Q: How can a binder grip a surface where long, positively charged side chains surround a few nonpolar ones and the backbone of a strand? That is the problem posed by this site on large ribosomal subunit protein eL31 from the TACK group. The binder is a nanobody, and both chains are numbered sequentially rather than by an antibody scheme.

Target: MAEERKIFLRLGRIVREKYPRRRRAAGEVRTIRRIVARIMKIDQEKVKIDPLLNEIIWSRGNNPPRRLRISVEYDEEEGLATVKPLFE

Starting nanobody: DVQLVESGGGLVQAGGSLRVSCAASGRTDIVALYGWFRQAPGKEREFVAAIITEDGSTYYADSVKGRFTISRDSAKNTVYLQMNSLKPEDTAVYYCAASLYVVYDEIPNAEYYNYWGQGTQVTVSS

Predicted complex (target, then binder):
Amino acid sequence: MAEERKIFLRLGRIVREKYPRRRRAAGEVRTIRRIVARIMKIDQEKVKIDPLLNEIIWSRGNNPPRRLRISVEYDEEEGLATVKPLFE
Amino acid sequence: DVQLVESGGGLVQAGGSLRVSCAASGRTDIVALYGWFRQAPGKEREFVAAIITEDGSTYYADSVKGRFTISRDSAKNTVYLQMNSLKPEDTAVYYCAASLYVVYDEIPNAEYYNYWGQGTQVTVSS
Repeated sequence: MAEERKIFLRLGRIVREKYPRRRRAAGEVRTIRRIVARIMKIDQEKVKIDPLLNEIIWSRGNNPPRRLRISVEYDEEEGLATVKPLFE
Repeated sequence: DVQLVESGGGLVQAGGSLRVSCAASGRTDIVALYGWFRQAPGKEREFVAAIITEDGSTYYADSVKGRFTISRDSAKNTVYLQMNSLKPEDTAVYYCAASLYVVYDEIPNAEYYNYWGQGTQVTVSS
């Protein structure tokens, strides 16, 4: 059925070394998708980024968060993982 | 990306203590979780202890709780495992491992670690 995983990610250097400044927010979204797909053992296209998380990543333009806590909810019926920000 | 080198293994009497170290180098700022695993002859590699780099939270296997302490010196990028009250069944090769992420509320699984050291032998004599 549905299951939830709470994950802490350190993204700063990975994103900043791989992506030029103009592309860092988009690069961080791609990086999160890749990591979550690996954790959940699913294709990246099955990973959906919640609009609120996307808003947080873009909130400072191309200066996305270096550290991020997320919640990943997996729907077995649809085979989809939804990635949301984790507030604690 | 991240290199891990263990040291400090050796022979110790049952009931004794030993500290093993893991020196991390390279892109250590990407590491979210350090872990110690061990593998005894004829057995599968098992989780021993882990420490989260962000807040220093620690996790231990039930078999080592109260006897082993994991710690980290962030200035030296070195992770330690202090092993007290050692038993012959603690005899194993001890491996340091590093992961780019932490899955909370789960026992760390060896398959989630991307970087591994070469191992250091710890032998506890009876």

A: At the outset, the nanobody's CDR3 loop runs along the target strand at Lys6 to Phe8, CDR2 reaches target Arg10 and Arg67, and CDR1 meets the helix bearing target Arg13. All structures here are modelled, and every verdict on binding is a prediction drawn from those models, not a measurement. Each design is compared with the reference, the best design up to that point.

Q: What happens with p.Asp29Trp + p.Tyr101Asn + p.Val102Asn, spanning CDR1 and CDR3?

A: Predicted binding is weaker, and the starting sequence remains the reference. There, Asp29 forms a salt bridge with target Arg13, Tyr101 rests against target Ile39, and Val102 lies on target Phe8, pairing backbone to backbone. The variant has no reliable placement. Losing both a charge pair and nonpolar cover could explain this, but the replacements cannot be judged separately.

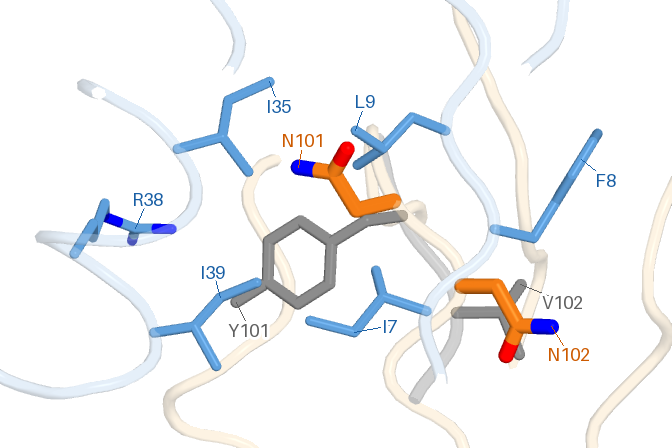
The p.Tyr101Asn + p.Val102Asn replacements are laid onto the earlier pose near target Phe8, Leu9 and Ile39, with old side chains gray, new ones orange and target residues blue. Each close-up shows one of several predicted models, with close polar atoms joined by dashes; a bond that most other predictions lack is treated as absent in the text.

Q: And p.Tyr104His, in CDR3?

A: It comes out behind in the prediction and is dropped. Tyr104 lies across target Lys6, Ile7 and Phe8, shares a backbone hydrogen bond with Lys6, and hydrogen-bonds to Arg69. With histidine, the modelled arrangement is uncertain. The smaller, more polar ring probably covers less of the strand and may fall short of the arginine.

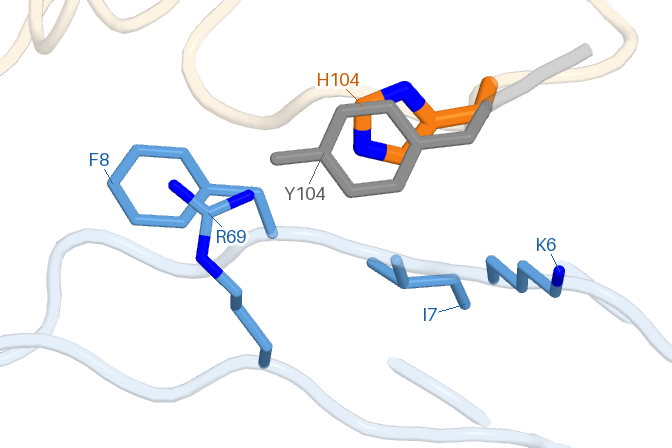
Replacement p.Tyr104His is shown with target Lys6, Ile7, Phe8 and Arg69.

Q: What about p.Tyr112Ile, later in that loop?

A: Predicted affinity increases greatly, making this the new reference. Tyr112 only grazes target Arg5, and isoleucine has no consistent target contact, so direct contacts do not explain the gain. Elsewhere, binder Val103 leaves target Arg5 and gains Ile39, while binder Ile30 loses target Ile14. The replacement may let the loop settle differently.

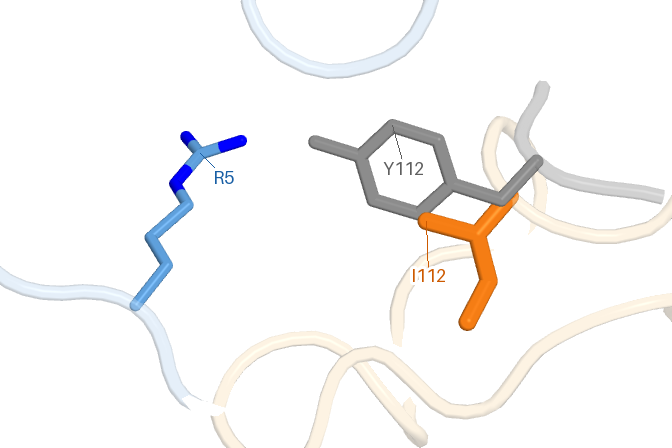
Replacement p.Tyr112Ile appears beside target Arg5.

Q: How does p.Asp29Asn in CDR1 fare?

A: It falls far behind in the prediction, so aspartate stays. Asp29 sits against target Arg13 and forms a salt bridge with it, whereas asparagine merely brushes Arg10 and Arg13. Because the two side chains are nearly the same shape, the negative charge is the likely thing that matters.

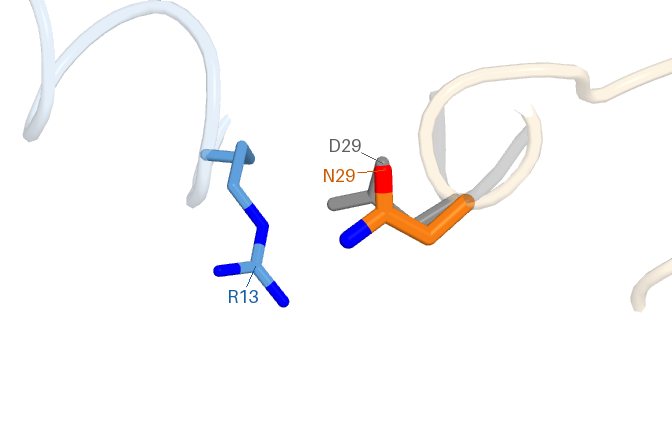
Replacement p.Asp29Asn is drawn with target Arg13.

Q: And its neighbour, p.Ile30Glu?

A: Predicted affinity decreases, and Ile30 is kept. Both side chains lean on target Arg13, but glutamate gains no salt bridge. It may pay the cost of shedding water without finding a charged partner in return. Being near an arginine does not guarantee a useful pairing.

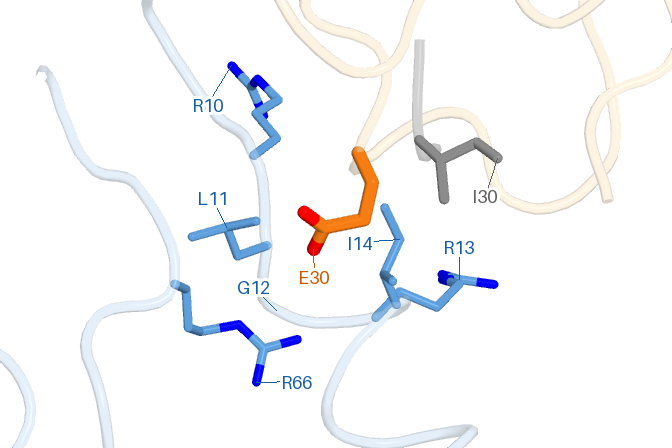
Replacement p.Ile30Glu is shown near target Arg10, Arg13, Ile14 and Arg66.

Q: What does p.Val31Tyr do, also in CDR1?

A: Predicted binding is about the same, so the reference stands. Val31 makes a backbone hydrogen bond to target Arg10, while tyrosine has only a glancing contact with that residue. The larger ring seems to be tolerated without adding anything useful to the interface.

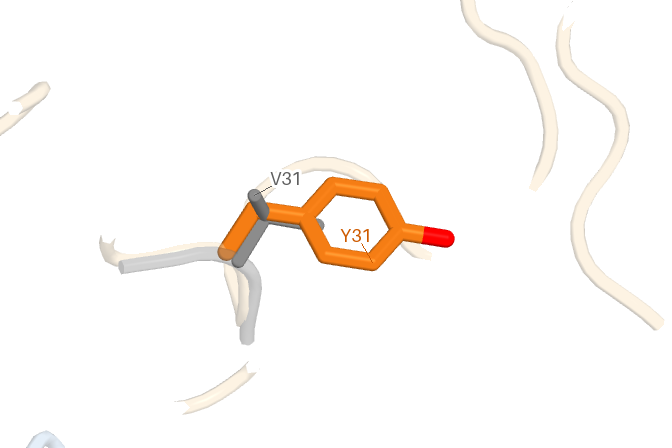
Replacement p.Val31Tyr is shown with no target residue close enough to draw.

Q: What of p.Asp105Asn, in CDR3?

A: Predicted binding is much weaker, and the replacement is discarded. Asp105 only skims target Glu4 and Arg5, yet with asparagine the complex cannot be placed with confidence. Such faint contacts do not account for the loss. An effect on the loop's shape, next to Tyr104, is one possibility.

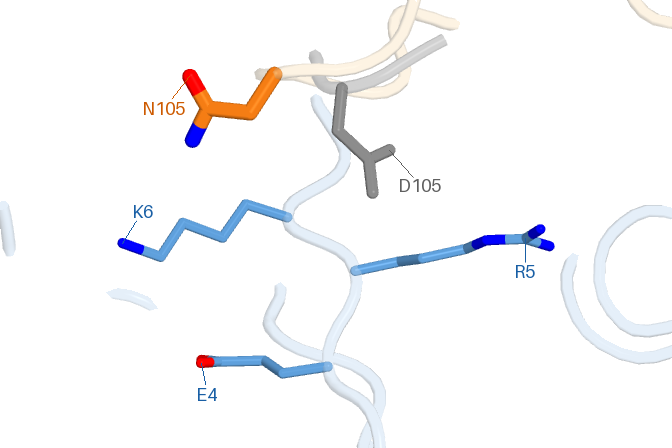
Replacement p.Asp105Asn appears with target Glu4, Arg5 and Lys6.

Q: How about p.Val31Tyr + p.Glu54Asp + p.Asp105Ser, one in each CDR?

A: This design comes out ahead in the prediction, and all three replacements enter the reference. In CDR2, Glu54 lies against target Phe8 and forms a salt bridge with Arg67; the shorter aspartate keeps both and adds a salt bridge with Arg10. Tyr31 again gives up the backbone bond to target Arg10, and Ser105 just grazes target Arg5. The added charge pair is a plausible contributor, but no design isolates it. Evidently position 105 can do without a negative charge, at least in this combination.

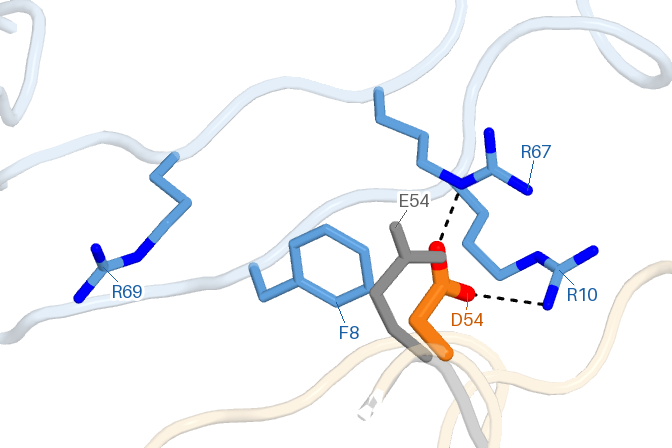
Replacement p.Glu54Asp is drawn among target Phe8, Arg10, Arg67 and Arg69.

Q: Back in CDR1, what follows from p.Arg27Asn?

A: Predicted affinity hardly moves, and Arg27 stays. Its salt bridge with target Glu17 gives way to hydrogen bonds from asparagine to both Glu17 and Arg13, along with close contact with Arg13. A neutral amide can donate and accept hydrogen bonds, which may make this an even trade between oppositely charged neighbours.

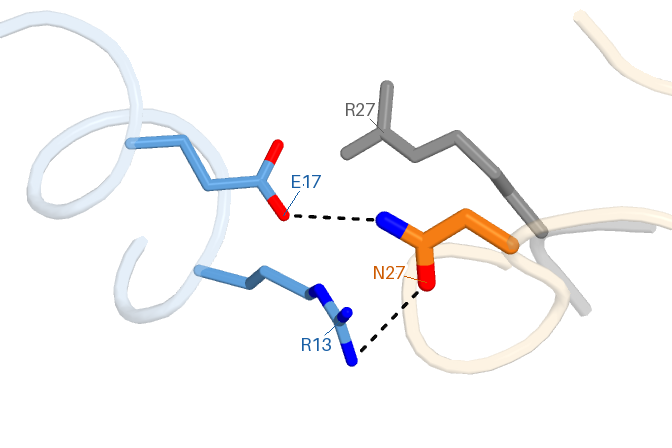
Replacement p.Arg27Asn is shown with target Arg13 and Glu17.

Q: And p.Val103Ile, in CDR3?

A: The prediction puts it level with the reference, which keeps valine. Either side chain nestles against target Ile7 and Ile39. Both are branched and nonpolar, and the extra carbon reaches no new partner, so valine seems large enough for this patch.

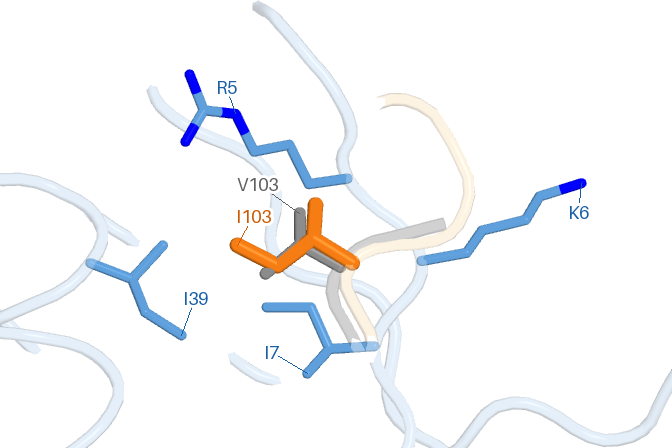
Replacement p.Val103Ile appears near target Arg5, Lys6, Ile7 and Ile39.

Q: What is the result of p.Asp29Ser + p.Val103Asn + p.Ser105Thr?

A: Predicted affinity decreases sharply, and none of them is kept. The model finds no dependable pose. Serine cannot reproduce the salt bridge between Asp29 and target Arg13, asparagine puts a polar group where Val103 meets target Ile7 and Ile39, and threonine adds a branch where Ser105 brushes target Arg5. The earlier result at position 29 makes the lost charge a suspect, though the blame cannot be divided.

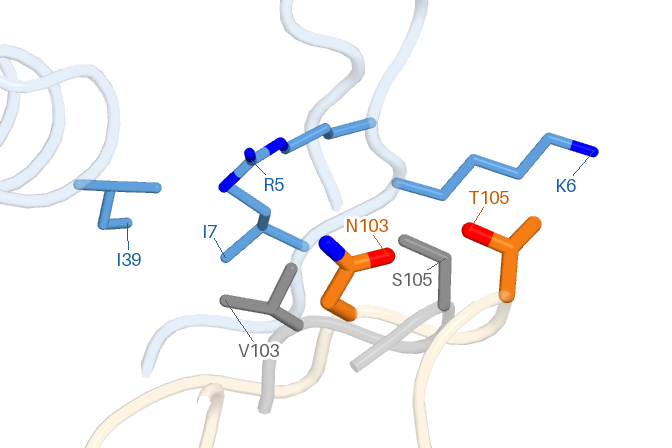
Replacements p.Val103Asn + p.Ser105Thr are shown near target Arg5, Lys6, Ile7 and Ile39.

Q: What about p.Glu111Gln, in CDR3?

A: There is no real change in predicted binding, and glutamate is retained. Glu111 forms a salt bridge with target Lys41, while glutamine makes no lasting target contact. That pair apparently contributes little, perhaps because water competes well for both charges. Salt bridges that look alike in a model can differ greatly in value.

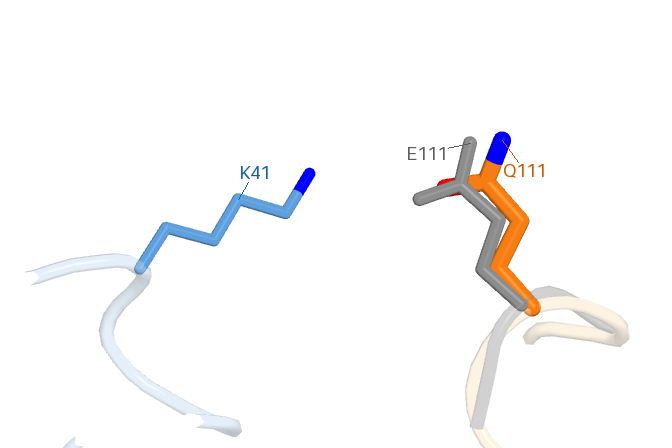
Replacement p.Glu111Gln is drawn with target Lys41.

Q: How does p.Asp54Leu in CDR2 compare?

A: It comes out behind in the prediction, leaving Asp54 in place. Leucine still touches target Phe8 and Arg67, but it loses contact with Arg10 and cannot form aspartate's salt bridges to those arginines. Nonpolar contact seems a poor substitute for an acid in this positively charged corner.

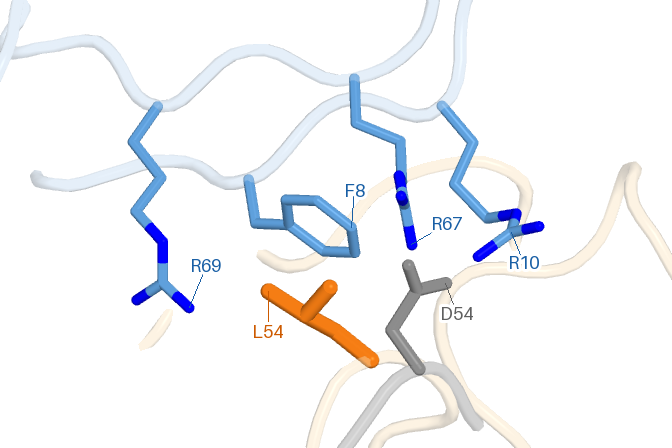
Replacement p.Asp54Leu appears among target Phe8, Arg10, Arg67 and Arg69.

Q: And p.Asn114Lys, near the end of CDR3?

A: Predicted binding is essentially unchanged, so the reference holds. Asn114 makes only marginal contact with target Arg38, and lysine brings a like charge close to it. Any repulsion appears small, possibly because both long side chains can bend away into water.

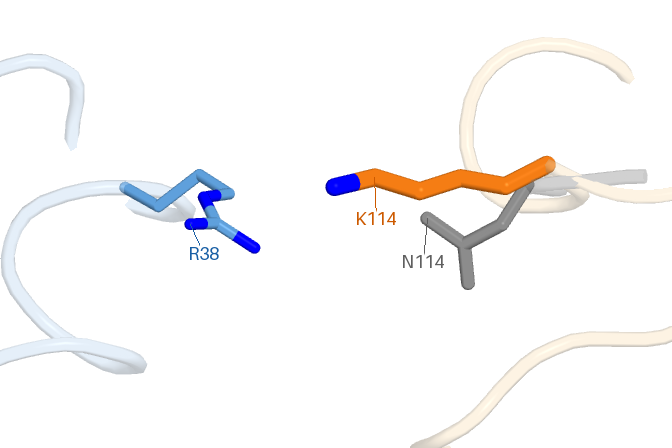
Replacement p.Asn114Lys is shown beside target Arg38.

Q: What comes of p.Ile112Phe, in the same loop?

A: Predicted binding is stronger, and this design becomes the reference. Isoleucine has no persistent target contact, whereas phenylalanine lightly touches target Arg5 and Ile39. Both improve on the original tyrosine in the predictions, so the position may prefer a wholly nonpolar side chain, with the hydroxyl rather than the ring being the drawback. The contacts are too faint to settle that.

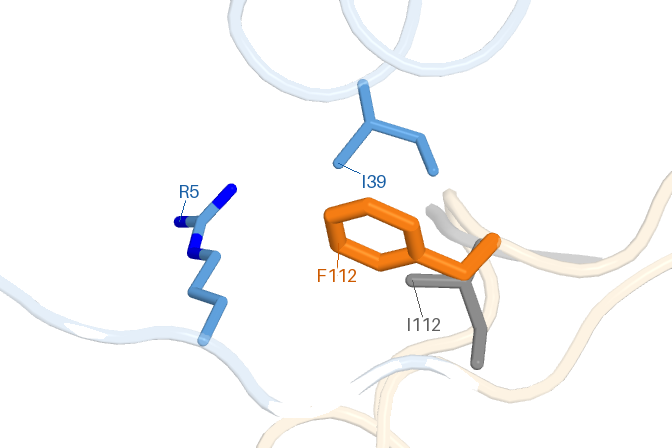
Replacement p.Ile112Phe is drawn with target Arg5 and Ile39.

Q: What about p.Ser99Gly, at the start of CDR3?

A: It lands far behind in the prediction, and serine stays. Ser99 has no regular contact with the target, yet the glycine variant lacks a trustworthy pose. No lost side-chain contact with the target explains this. Glycine allows the backbone more freedom, which may unsettle the stretch that pairs with the target strand.

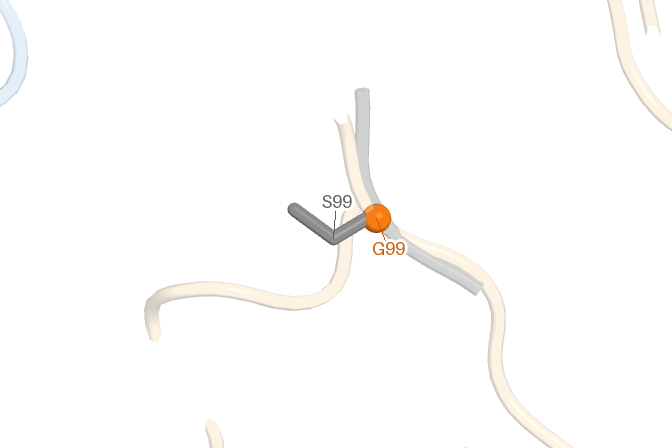
Replacement p.Ser99Gly is laid onto the earlier pose, with no target residue close enough to draw.

Q: And p.Ile30Ser, in CDR1?

A: Predicted affinity stays about level, and isoleucine remains. Ile30 rests on target Arg13, while serine only skims Arg10, Arg13 and Ile14. Nonpolar bulk thus seems dispensable here, which suggests that the earlier glutamate suffered from its own charge or length more than from the absence of isoleucine.

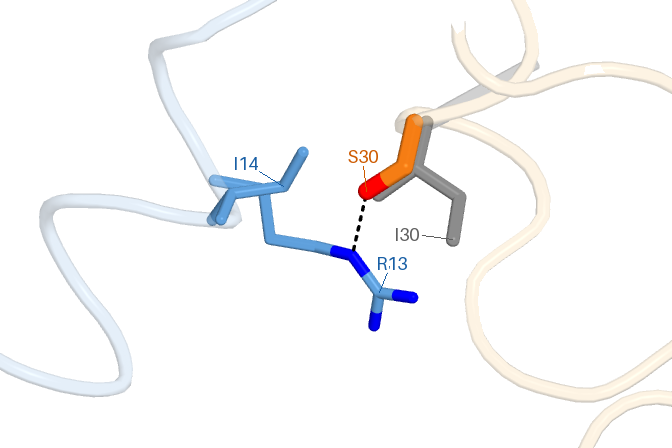
Replacement p.Ile30Ser appears with target Arg13 and Ile14.

Q: How does p.Ser105Asn in CDR3 turn out?

A: Predicted binding is weaker, so serine is kept. The light touch of Ser105 on target Arg5 disappears with asparagine. Binder Leu100 gains a backbone hydrogen bond with target Arg10 and contact with Ile14, but extra contacts do not ensure a better prediction. Asparagine trails both aspartate and serine here, perhaps through an effect on loop shape that the contacts do not reveal.

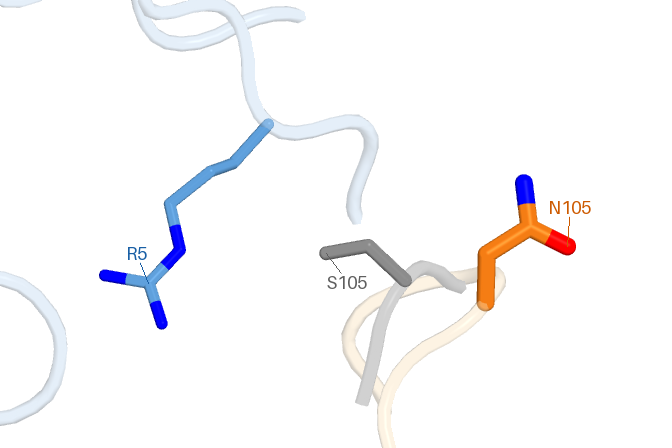
Replacement p.Ser105Asn is shown beside target Arg5.

Q: Which design is best overall?

A: The one carrying p.Val31Tyr + p.Glu54Asp + p.Asp105Ser + p.Tyr112Phe. Its predicted binding is much stronger than that of the start, and its interface is modelled with confidence.

Final nanobody: DVQLVESGGGLVQAGGSLRVSCAASGRTDIYALYGWFRQAPGKEREFVAAIITDDGSTYYADSVKGRFTISRDSAKNTVYLQMNSLKPEDTAVYYCAASLYVVYSEIPNAEFYNYWGQGTQVTVSS

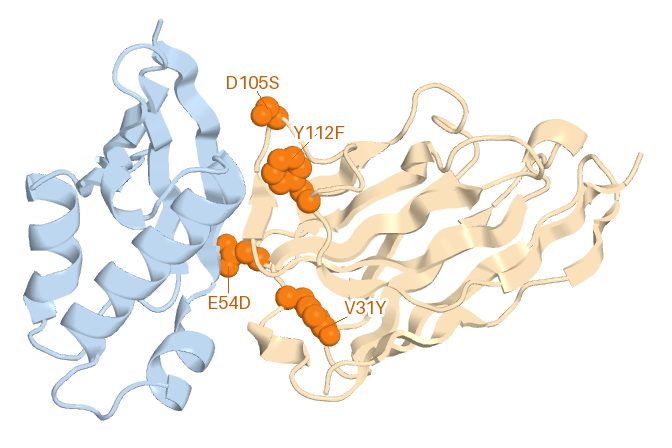
The whole final complex shows the target in pale blue and the binder in pale orange, with side chains that differ from the start as orange spheres.

Q: What does this target want from a binder?

A: The predictions favor a CDR3 that pairs with the target strand, through the backbones of Val102 and Tyr104, and covers the nonpolar residues around it. In the final model, Tyr101 meets target Leu9, Ile35 and Ile39, Val102 meets Phe8, and Val103 meets Ile7 and Ile39. Position 103 accepts valine or isoleucine, and position 104 prefers tyrosine to histidine.

They also favor well-placed acids: Asp29 against target Arg13, and Asp54 against target Arg67. Binder Asp55 and Glu106 pair with target Arg69 and Arg5, though their value is untested. Positions 27, 111 and 114 are more forgiving.

Residues with little target contact matter too, with the predictions favoring Ser99 and a nonpolar side chain at 112, phenylalanine most of all. They argue against removing the charge at 29 or 54, and against glutamate at 30, glycine at 99 and asparagine at 105. Polar replacements at 101 to 103 also call for caution, although they appear only in combinations.